Interviewer: The target is an acyl carrier protein from Streptomyces cellostaticus.

Target sequence: MSVDNVEQPCWDEKFDSVLRQILPELPAVTPEIWDRELRALGLNSVKMVELLLRLETAYGTTLFDDDLDHRHFSTPRTMWDFVARRVNLDAAK

Starting minibinder: SKKLKESSKSIRRKFRKVLRKILPLIEDKNPSPEDIDEIFDLVKDLLKELSNKFMKELLLDLLIQLASNSENAEEYIEEIEKFLNQ

Here is the predicted structure of the unmutated complex.
């Protein structure tokens, strides 16, 4: 058994910290939460903008760009995937 | 091309600037009508420049929230509706 009924999140600790700053009532990280709709977790448009701005600052990357799409921000997992991709692209330079 | 890339960068910089202005106004207990009118003009201009649908929807949602929080909500909402029907 991994330690591990408590699943390690698919995202890093920095992302988790920012996400919880915006959604402080976010339940313990489990696979069910990774794929839950962010709107169902309480993310409205104001909080979405705050989250994206904080993520840009935390990772030193640009997220408000031409390929930004609501699908990237449907769930915590898809948002992390988008952020991680941008960070990886920046590092490859 | 470089010209297209720099234009897109300028629009994104303007977008972030507008976001940083509108968020505090939404949270303000009593924002001045002058500040609301100013942000309305900035948002309307930016909505004409943006091509990304999600960024436009996000900006519009923020403007509607600001309007709904104001003393003159009905007038601002009507202004938004007129703008969208152009």

Designer: Every structure and binding effect here is a computed prediction, with nothing measured.

Interviewer: The first variant has E27D and L62E. The binder's Glu27 sits near the target's like-charged Glu50, and its Leu62 rests on the target's Ser45, Val46 and Val49. Is it predicted to be stickier?

Designer: No, far less sticky, so the starting design remains the parent, our best so far. Asp27 has no steady contact. Glu62 hydrogen-bonds to the Val46 backbone, but the binder's Leu58 and Asp61 lose contacts around Ser45. A charge probably suits that greasy valine patch poorly.

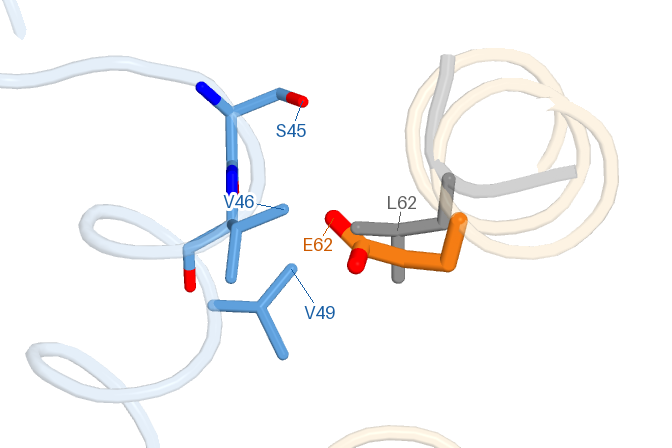
L62E beside target Ser45, Val46 and Val49, with the old side chain gray, the new one orange and target residues blue. The close-ups each come from a single predicted structure, whose polar contacts are dashed; only those that persist from model to model count as bonds in the text.

Interviewer: Before I order R12H with E57S, do they hurt predicted binding? The binder's Arg12 forms a salt bridge with the target's Asp65, while its Glu57 has no steady contact.

Designer: No, they actually help, and this becomes the parent. His12 lies against Asp65 and Asp66, hydrogen-bonding to the latter, and the binder's Arg16 gains contact with target Phe64. A compact polar ring may suit this acidic loop, though Ser57 could contribute indirectly.

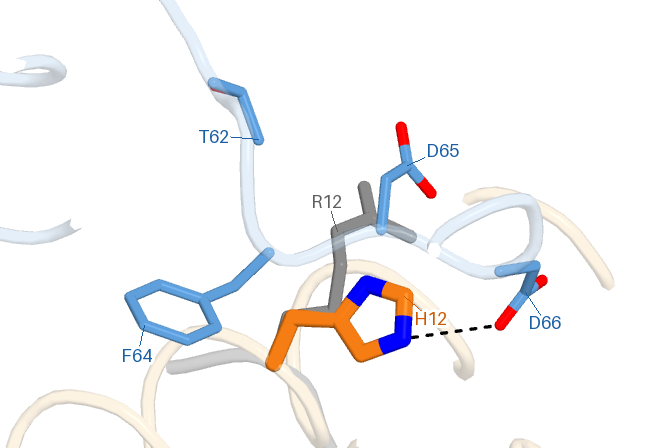
R12H with target Phe64, Asp65 and Asp66.

Interviewer: True or false: K2N and E34K, at binder positions with no steady target contact, weaken predicted binding.

Designer: False; it binds about as well. Neither new residue engages the target, and the parent stays.

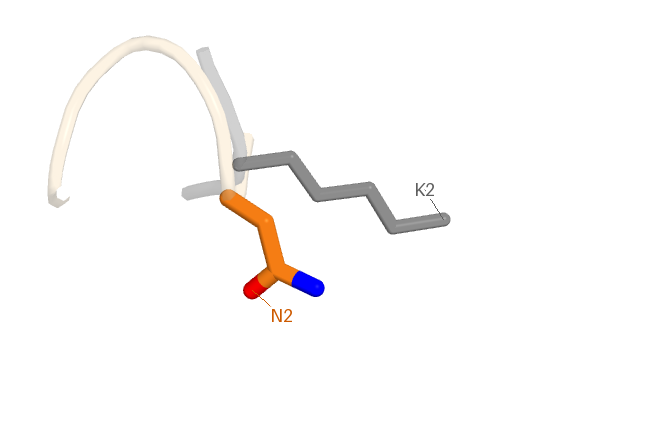
K2N, with no target residue close enough to draw.

Interviewer: Do H12W, R20E and L58M improve predicted affinity? His12 holds the target's Asp65 and Asp66, Arg20 touches its Leu53, and Leu58 its Ser45 and Val49.

Designer: No, affinity is much poorer. Trp12 reaches Phe64 but lacks the Asp66 hydrogen bond, Glu20 leaves Leu53, and Met58 trades Ser45 for Met48. Lost contacts and extra negative charge facing an acidic target could both matter.

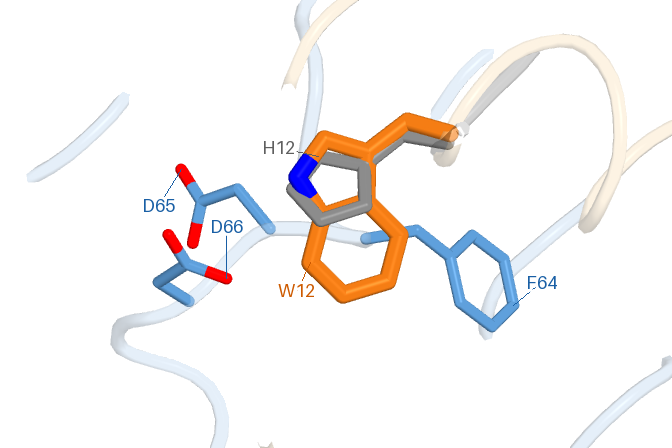
H12W with target Phe64, Asp65 and Asp66.

Interviewer: Phe15 lies against the target's Phe64, and Arg20 against its Leu53. Do F15H and R20Y make the modelled binder stickier?

Designer: No, less sticky. Tyr20 adds hydrogen bonds to target Thr57 and the Leu53 backbone, but His15 loses Phe64, and the binder's Ser8 and His12 release Asp66. I suspect position 15 needs a more hydrophobic side chain.

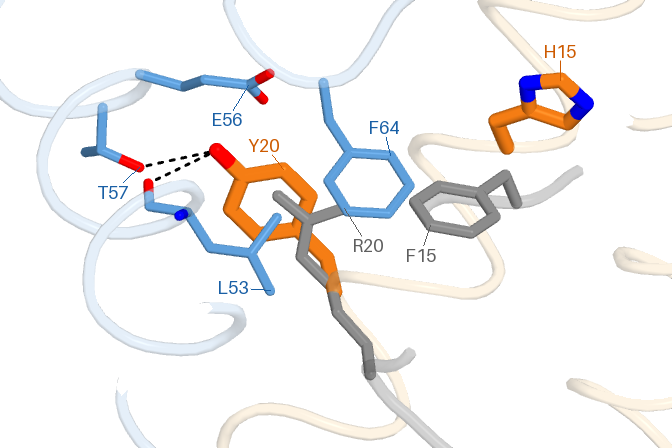
R20Y and F15H with target Leu53, Glu56, Thr57 and Phe64.

Interviewer: Would ordering L19K with L62S cost predicted binding? Leu19 touches the target's Val49, Leu53 and Phe64; Leu62 covers its Ser45, Val46 and Val49.

Designer: Yes, binding suffers badly. Lys19 gains a salt bridge to Glu56 and a hydrogen bond to the Phe64 backbone, and Ser62 bonds to the Ser45 backbone. Both abandon Val49, however, and the new polar bonds apparently cannot repay the lost hydrophobic packing.

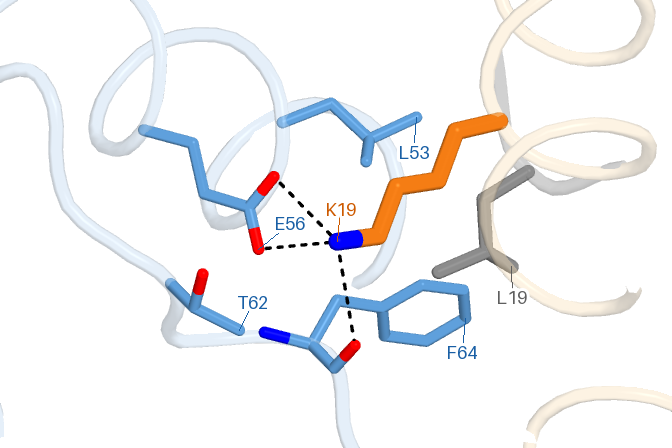
L19K, with the old binder overlaid on the new pose, near target Leu53, Glu56 and Phe64.

Interviewer: Leu23 contacts the target's Val49 and Glu50, Ile26 grazes its Val46, and Asp61 hydrogen-bonds and packs with its Ser45. True or false: L23I, I26V and D61Q lower predicted binding.

Designer: True, it binds less well. Ile23 and Val26 both touch Val46, and Gln61 keeps the hydrogen bond, but its packing against Ser45 goes, as does the binder's Leu62 contact with Val49. The fit may be looser, with no clear culprit.

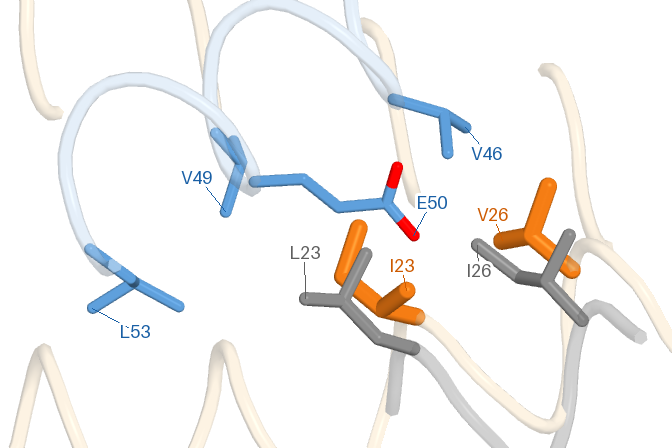
L23I and I26V with target Val46, Val49 and Glu50.

Interviewer: Do F15L, F54M and L62T give better predicted affinity? Phe15 meets the target's Phe64, Phe54 its Met48, Leu68, Asp69, His70 and Phe73, and Leu62 its Ser45 and both valines.

Designer: Yes, better affinity, making this the new parent. Leu15 and Met54 keep those partners, and the binder's Thr62 keeps the valines, having a methyl group that serine lacks. Its Met55 gains target Asp65 and Leu68. Slimmer side chains may let the helices settle closer, but the credit belongs to the trio.

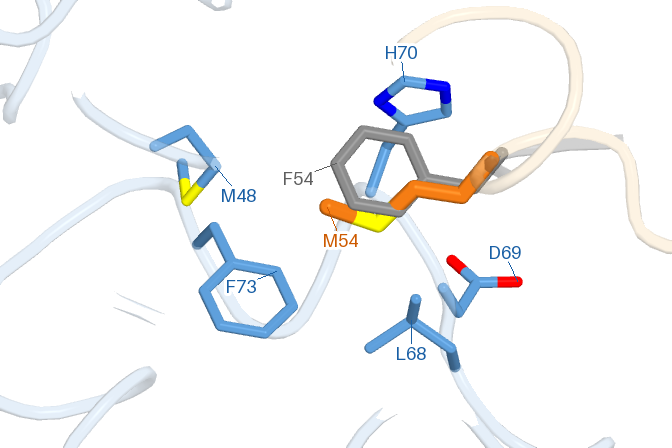
F54M with target Met48, Leu68, Asp69, His70 and Phe73.

Interviewer: Leu19 touches the target's Val49 and Phe64, and Met55 its Phe64, Asp65 and Leu68. Do L19F and M55L make it stickier in the predictions?

Designer: No, about equally sticky, so the parent stands. Both keep the same partners, suggesting these sites accept more than one hydrophobic shape.

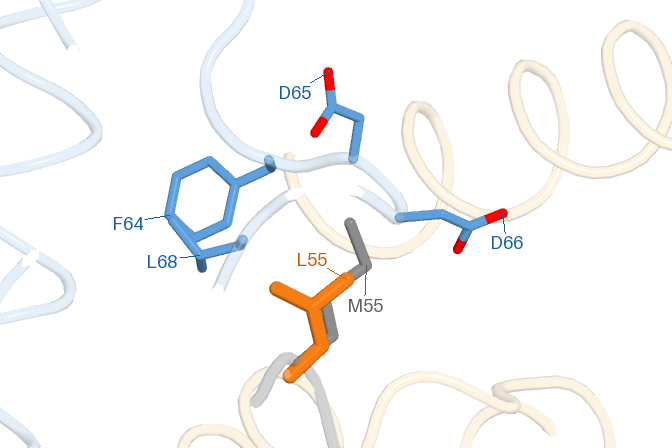
M55L with target Phe64, Asp65 and Leu68.

Interviewer: Before L4T and L19F go on the order sheet, is any harm predicted? Leu4 has no steady contact, and Leu19 sits on the target's Val49 and Phe64.

Designer: No, they're essentially neutral. Thr4 stays uninvolved and Phe19 covers the same pair. The binder's His12 picks up Phe64, without evident benefit.

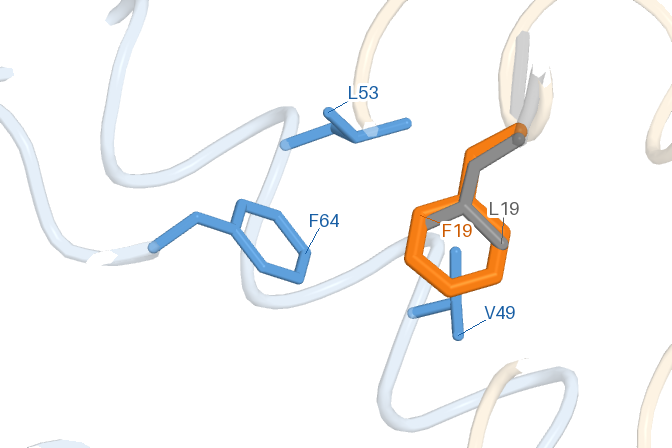
L19F with target Val49, Leu53 and Phe64.

Interviewer: Arg16 touches the target's Leu53 and Phe64 and salt-bridges its Glu56. Asn52 hydrogen-bonds to the target backbone at Asp66 and Leu68, and Met55 lies on Phe64, Asp65 and Leu68. True or false: R16L, N52S and M55Y weaken predicted binding.

Designer: True, by a wide margin, and the pose shifts. Leu16 keeps only Phe64, Ser52 loses both hydrogen bonds, and Tyr55 bonds to the Asp65 backbone. Serine is probably too short to anchor the loop, and tyrosine's bulk may displace the binder.

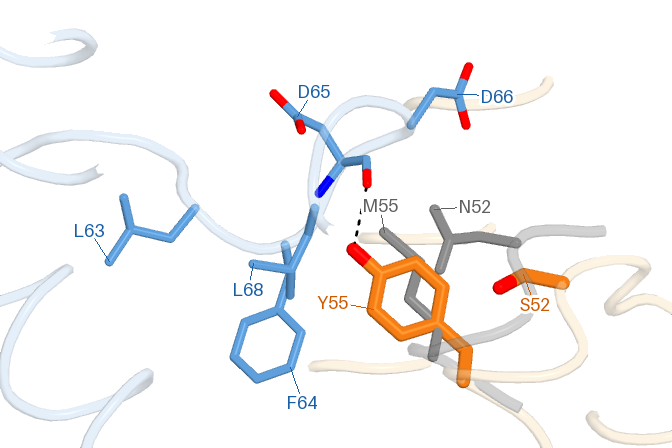
M55Y and N52S with target Phe64, Asp65, Asp66 and Leu68.

Interviewer: Do L15Y, R16V and T62L raise predicted affinity? Leu15 touches the target's Phe64, Arg16 its Leu53, Glu56 and Phe64, and the binder's Thr62 both valines.

Designer: No, affinity is about equal. Tyr15 keeps Phe64, Leu62 regains Ser45, and Val16 touches only Leu53. The binder's His12 switches its hydrogen bonding from the acidic loop to Glu56, perhaps compensating for the missing salt bridge.

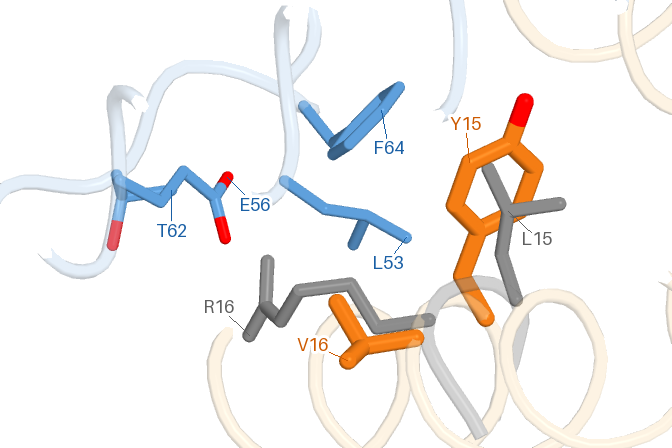
R16V and L15Y with target Leu53, Glu56 and Phe64.

Interviewer: Is R16L with M54F predicted to be stickier? Arg16 again starts on the target's Leu53, Glu56 and Phe64, and Met54 spans its Met48, Leu68, Asp69, His70 and Phe73.

Designer: No, less sticky. Leu16 loses Leu53 and Glu56, while Phe54 loses Met48. Since the valine variant manages without the salt bridge, that loss alone seems an incomplete explanation.

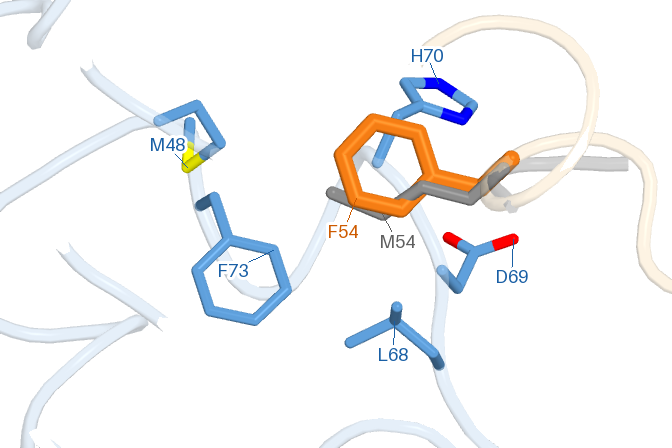
M54F with target Met48, Leu68, His70 and Phe73.

Interviewer: Lys9 and Glu34 have no steady target contact. If I order K9A with E34K, does predicted binding suffer?

Designer: No, it's essentially unchanged. Both stay out of contact, so their charges probably matter little.

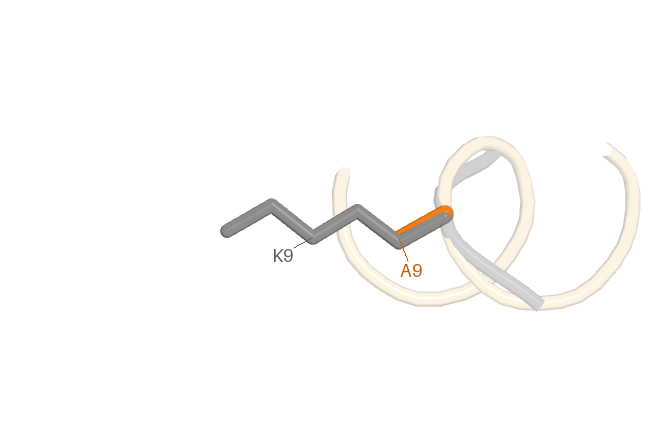
K9A, with no target residue near enough to show.

Interviewer: His12 hydrogen-bonds to the target's Asp66 and Phe64 backbone, and Met54 fills the patch from its Met48 to Phe73. True or false: H12F with M54F reduces predicted binding.

Designer: True, it binds less well. Phe12 lies along the loop but cannot form those hydrogen bonds, and Phe54 again misses Met48. Both weaker variants restoring Phe54 carry another replacement, so its share is uncertain.

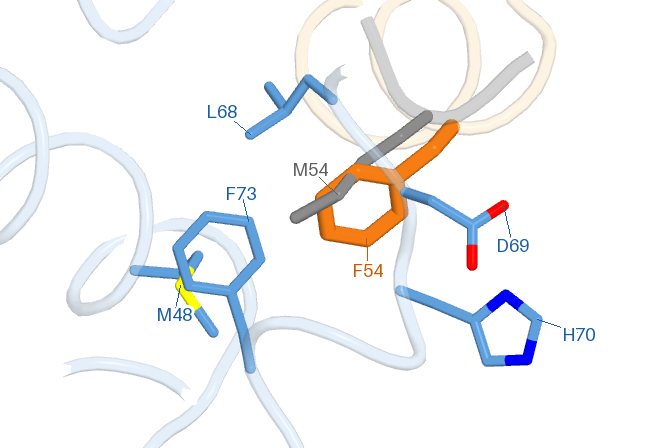
M54F with target Met48, Leu68, Asp69, His70 and Phe73.

Interviewer: Do S8T, L23P and D61K improve predicted affinity? Ser8 brushes the target's Asp66, Leu23 rests on its Val49 and Glu50, and Asp61 hydrogen-bonds to its Ser45.

Designer: No, it is far poorer. Thr8 changes little, Pro23 trades Val49 for Val46, and Lys61 loses the hydrogen bond. Proline likely strains the first helix, and lysine may be a poor partner for Ser45.

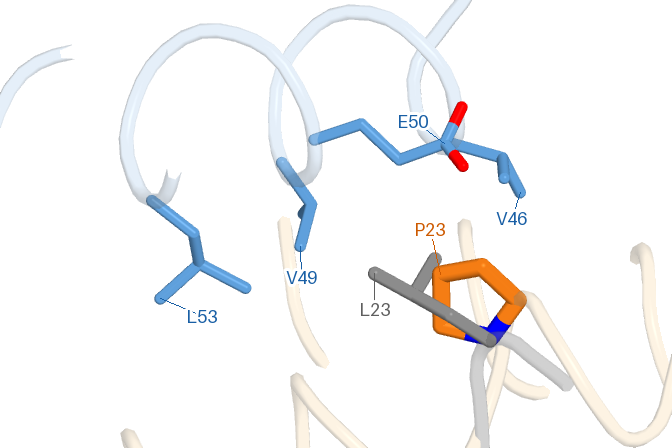
L23P with target Val46, Val49 and Glu50.

Interviewer: Leu19 contacts the target's Val49 and Phe64, while Glu38 has no steady partner. Do L19F and E38K make the modelled binder stickier?

Designer: No, about as sticky. Phe19 again keeps both contacts and Lys38 makes none, so the ring seems tolerated without adding anything.

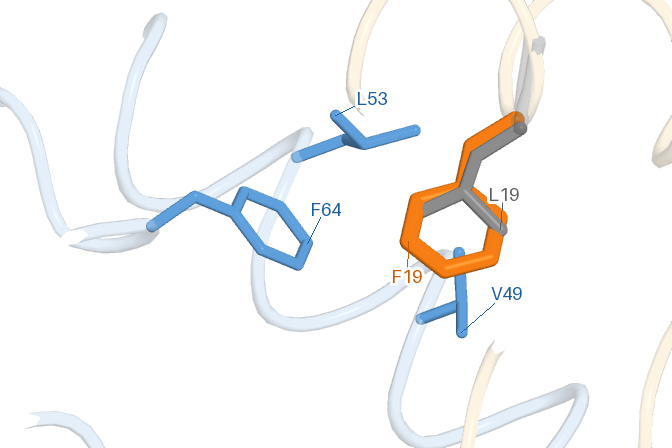
L19F among target Val49, Leu53 and Phe64.

Interviewer: Before I order L23Y, M54V and L58T, do they hurt predicted binding? Leu23 touches the target's Val49 and Glu50, Met54 the patch around its Leu68, and Leu58 its Ser45, Met48 and Val49.

Designer: Yes, severely. No reliable bound arrangement emerges, so I can't describe new contacts. Shortening two interface side chains while enlarging a third plausibly spoils the fit.

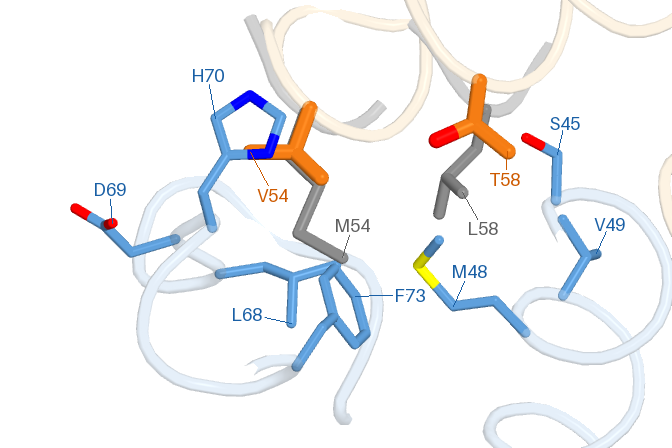
M54V and L58T with target Ser45, Met48, Val49, Leu68 and Phe73.

Interviewer: Ser8 skims the target's Asp66, Met54 occupies the patch around its Leu68, and Met55 meets its Phe64, Asp65 and Leu68. True or false: S8A, M54E and M55L weaken predicted binding.

Designer: False; it binds about as well, and the parent stays. Ala8 and Leu55 keep their predecessors' contacts. Glu54 retains Leu68, Asp69 and His70 but loses Met48 and Phe73. The contacts don't explain this tolerance, which cautions against blaming Phe54's results on Met48 alone.

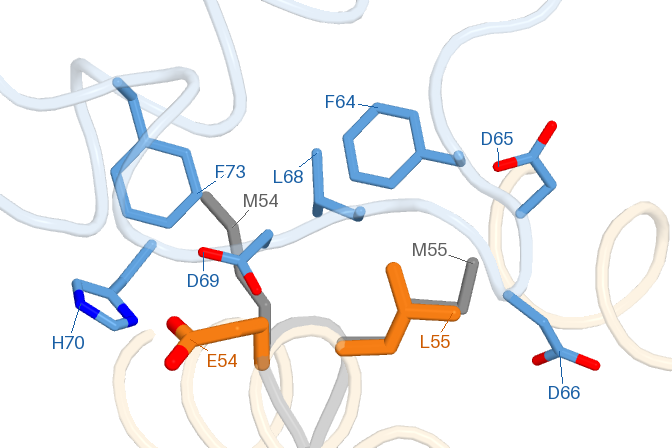
M54E and M55L with target Phe64, Asp65, Leu68, Asp69 and His70.

Interviewer: Which design comes out best overall?

Designer: The one carrying R12H, E57S, F15L, F54M and L62T, predicted to bind far better than the start, with a confidently modelled interface.

Final sequence: SKKLKESSKSIHRKLRKVLRKILPLIEDKNPSPEDIDEIFDLVKDLLKELSNKMMKSLLLDTLIQLASNSENAEEYIEEIEKFLNQ

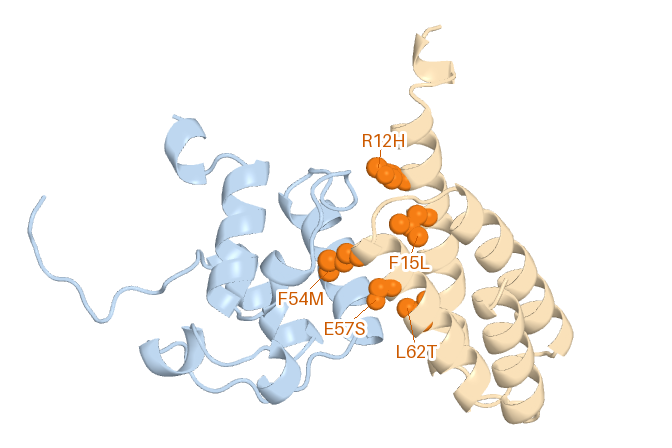
The final complex, target pale blue and binder pale orange, with side chains that differ from the start as orange spheres.

Interviewer: What does this target want from a binder?

Designer: The predictions favor hydrophobic cover over the target's Val46, Val49, Leu53 and Phe64, supplied mainly by the binder's first and third helices. That means leucine or an aromatic such as tyrosine at binder position 15, leucine or phenylalanine at 19, leucine at 23 and 58, methionine or leucine at 55, and threonine or leucine at 62. Methionine is the favored choice at 54, facing the patch around target Leu68, though glutamate is tolerated in one combination.

Around that core, they favor well-placed hydrogen bonds: binder His12 and Asn52 to the target's acidic loop, and Asp61 to its Ser45. The binder's Arg16 pairs with target Glu56, but appears replaceable when His12 takes over.

They disfavor variants with charge at 19 or 62, serine at 52 or 62, histidine at 15, large hydrophobic rings at 12, tyrosine at 55 or proline at 23. Those replacements all come in combinations, so individual blame remains an inference. Added polar bonds do not appear to make up for lost hydrophobic contact.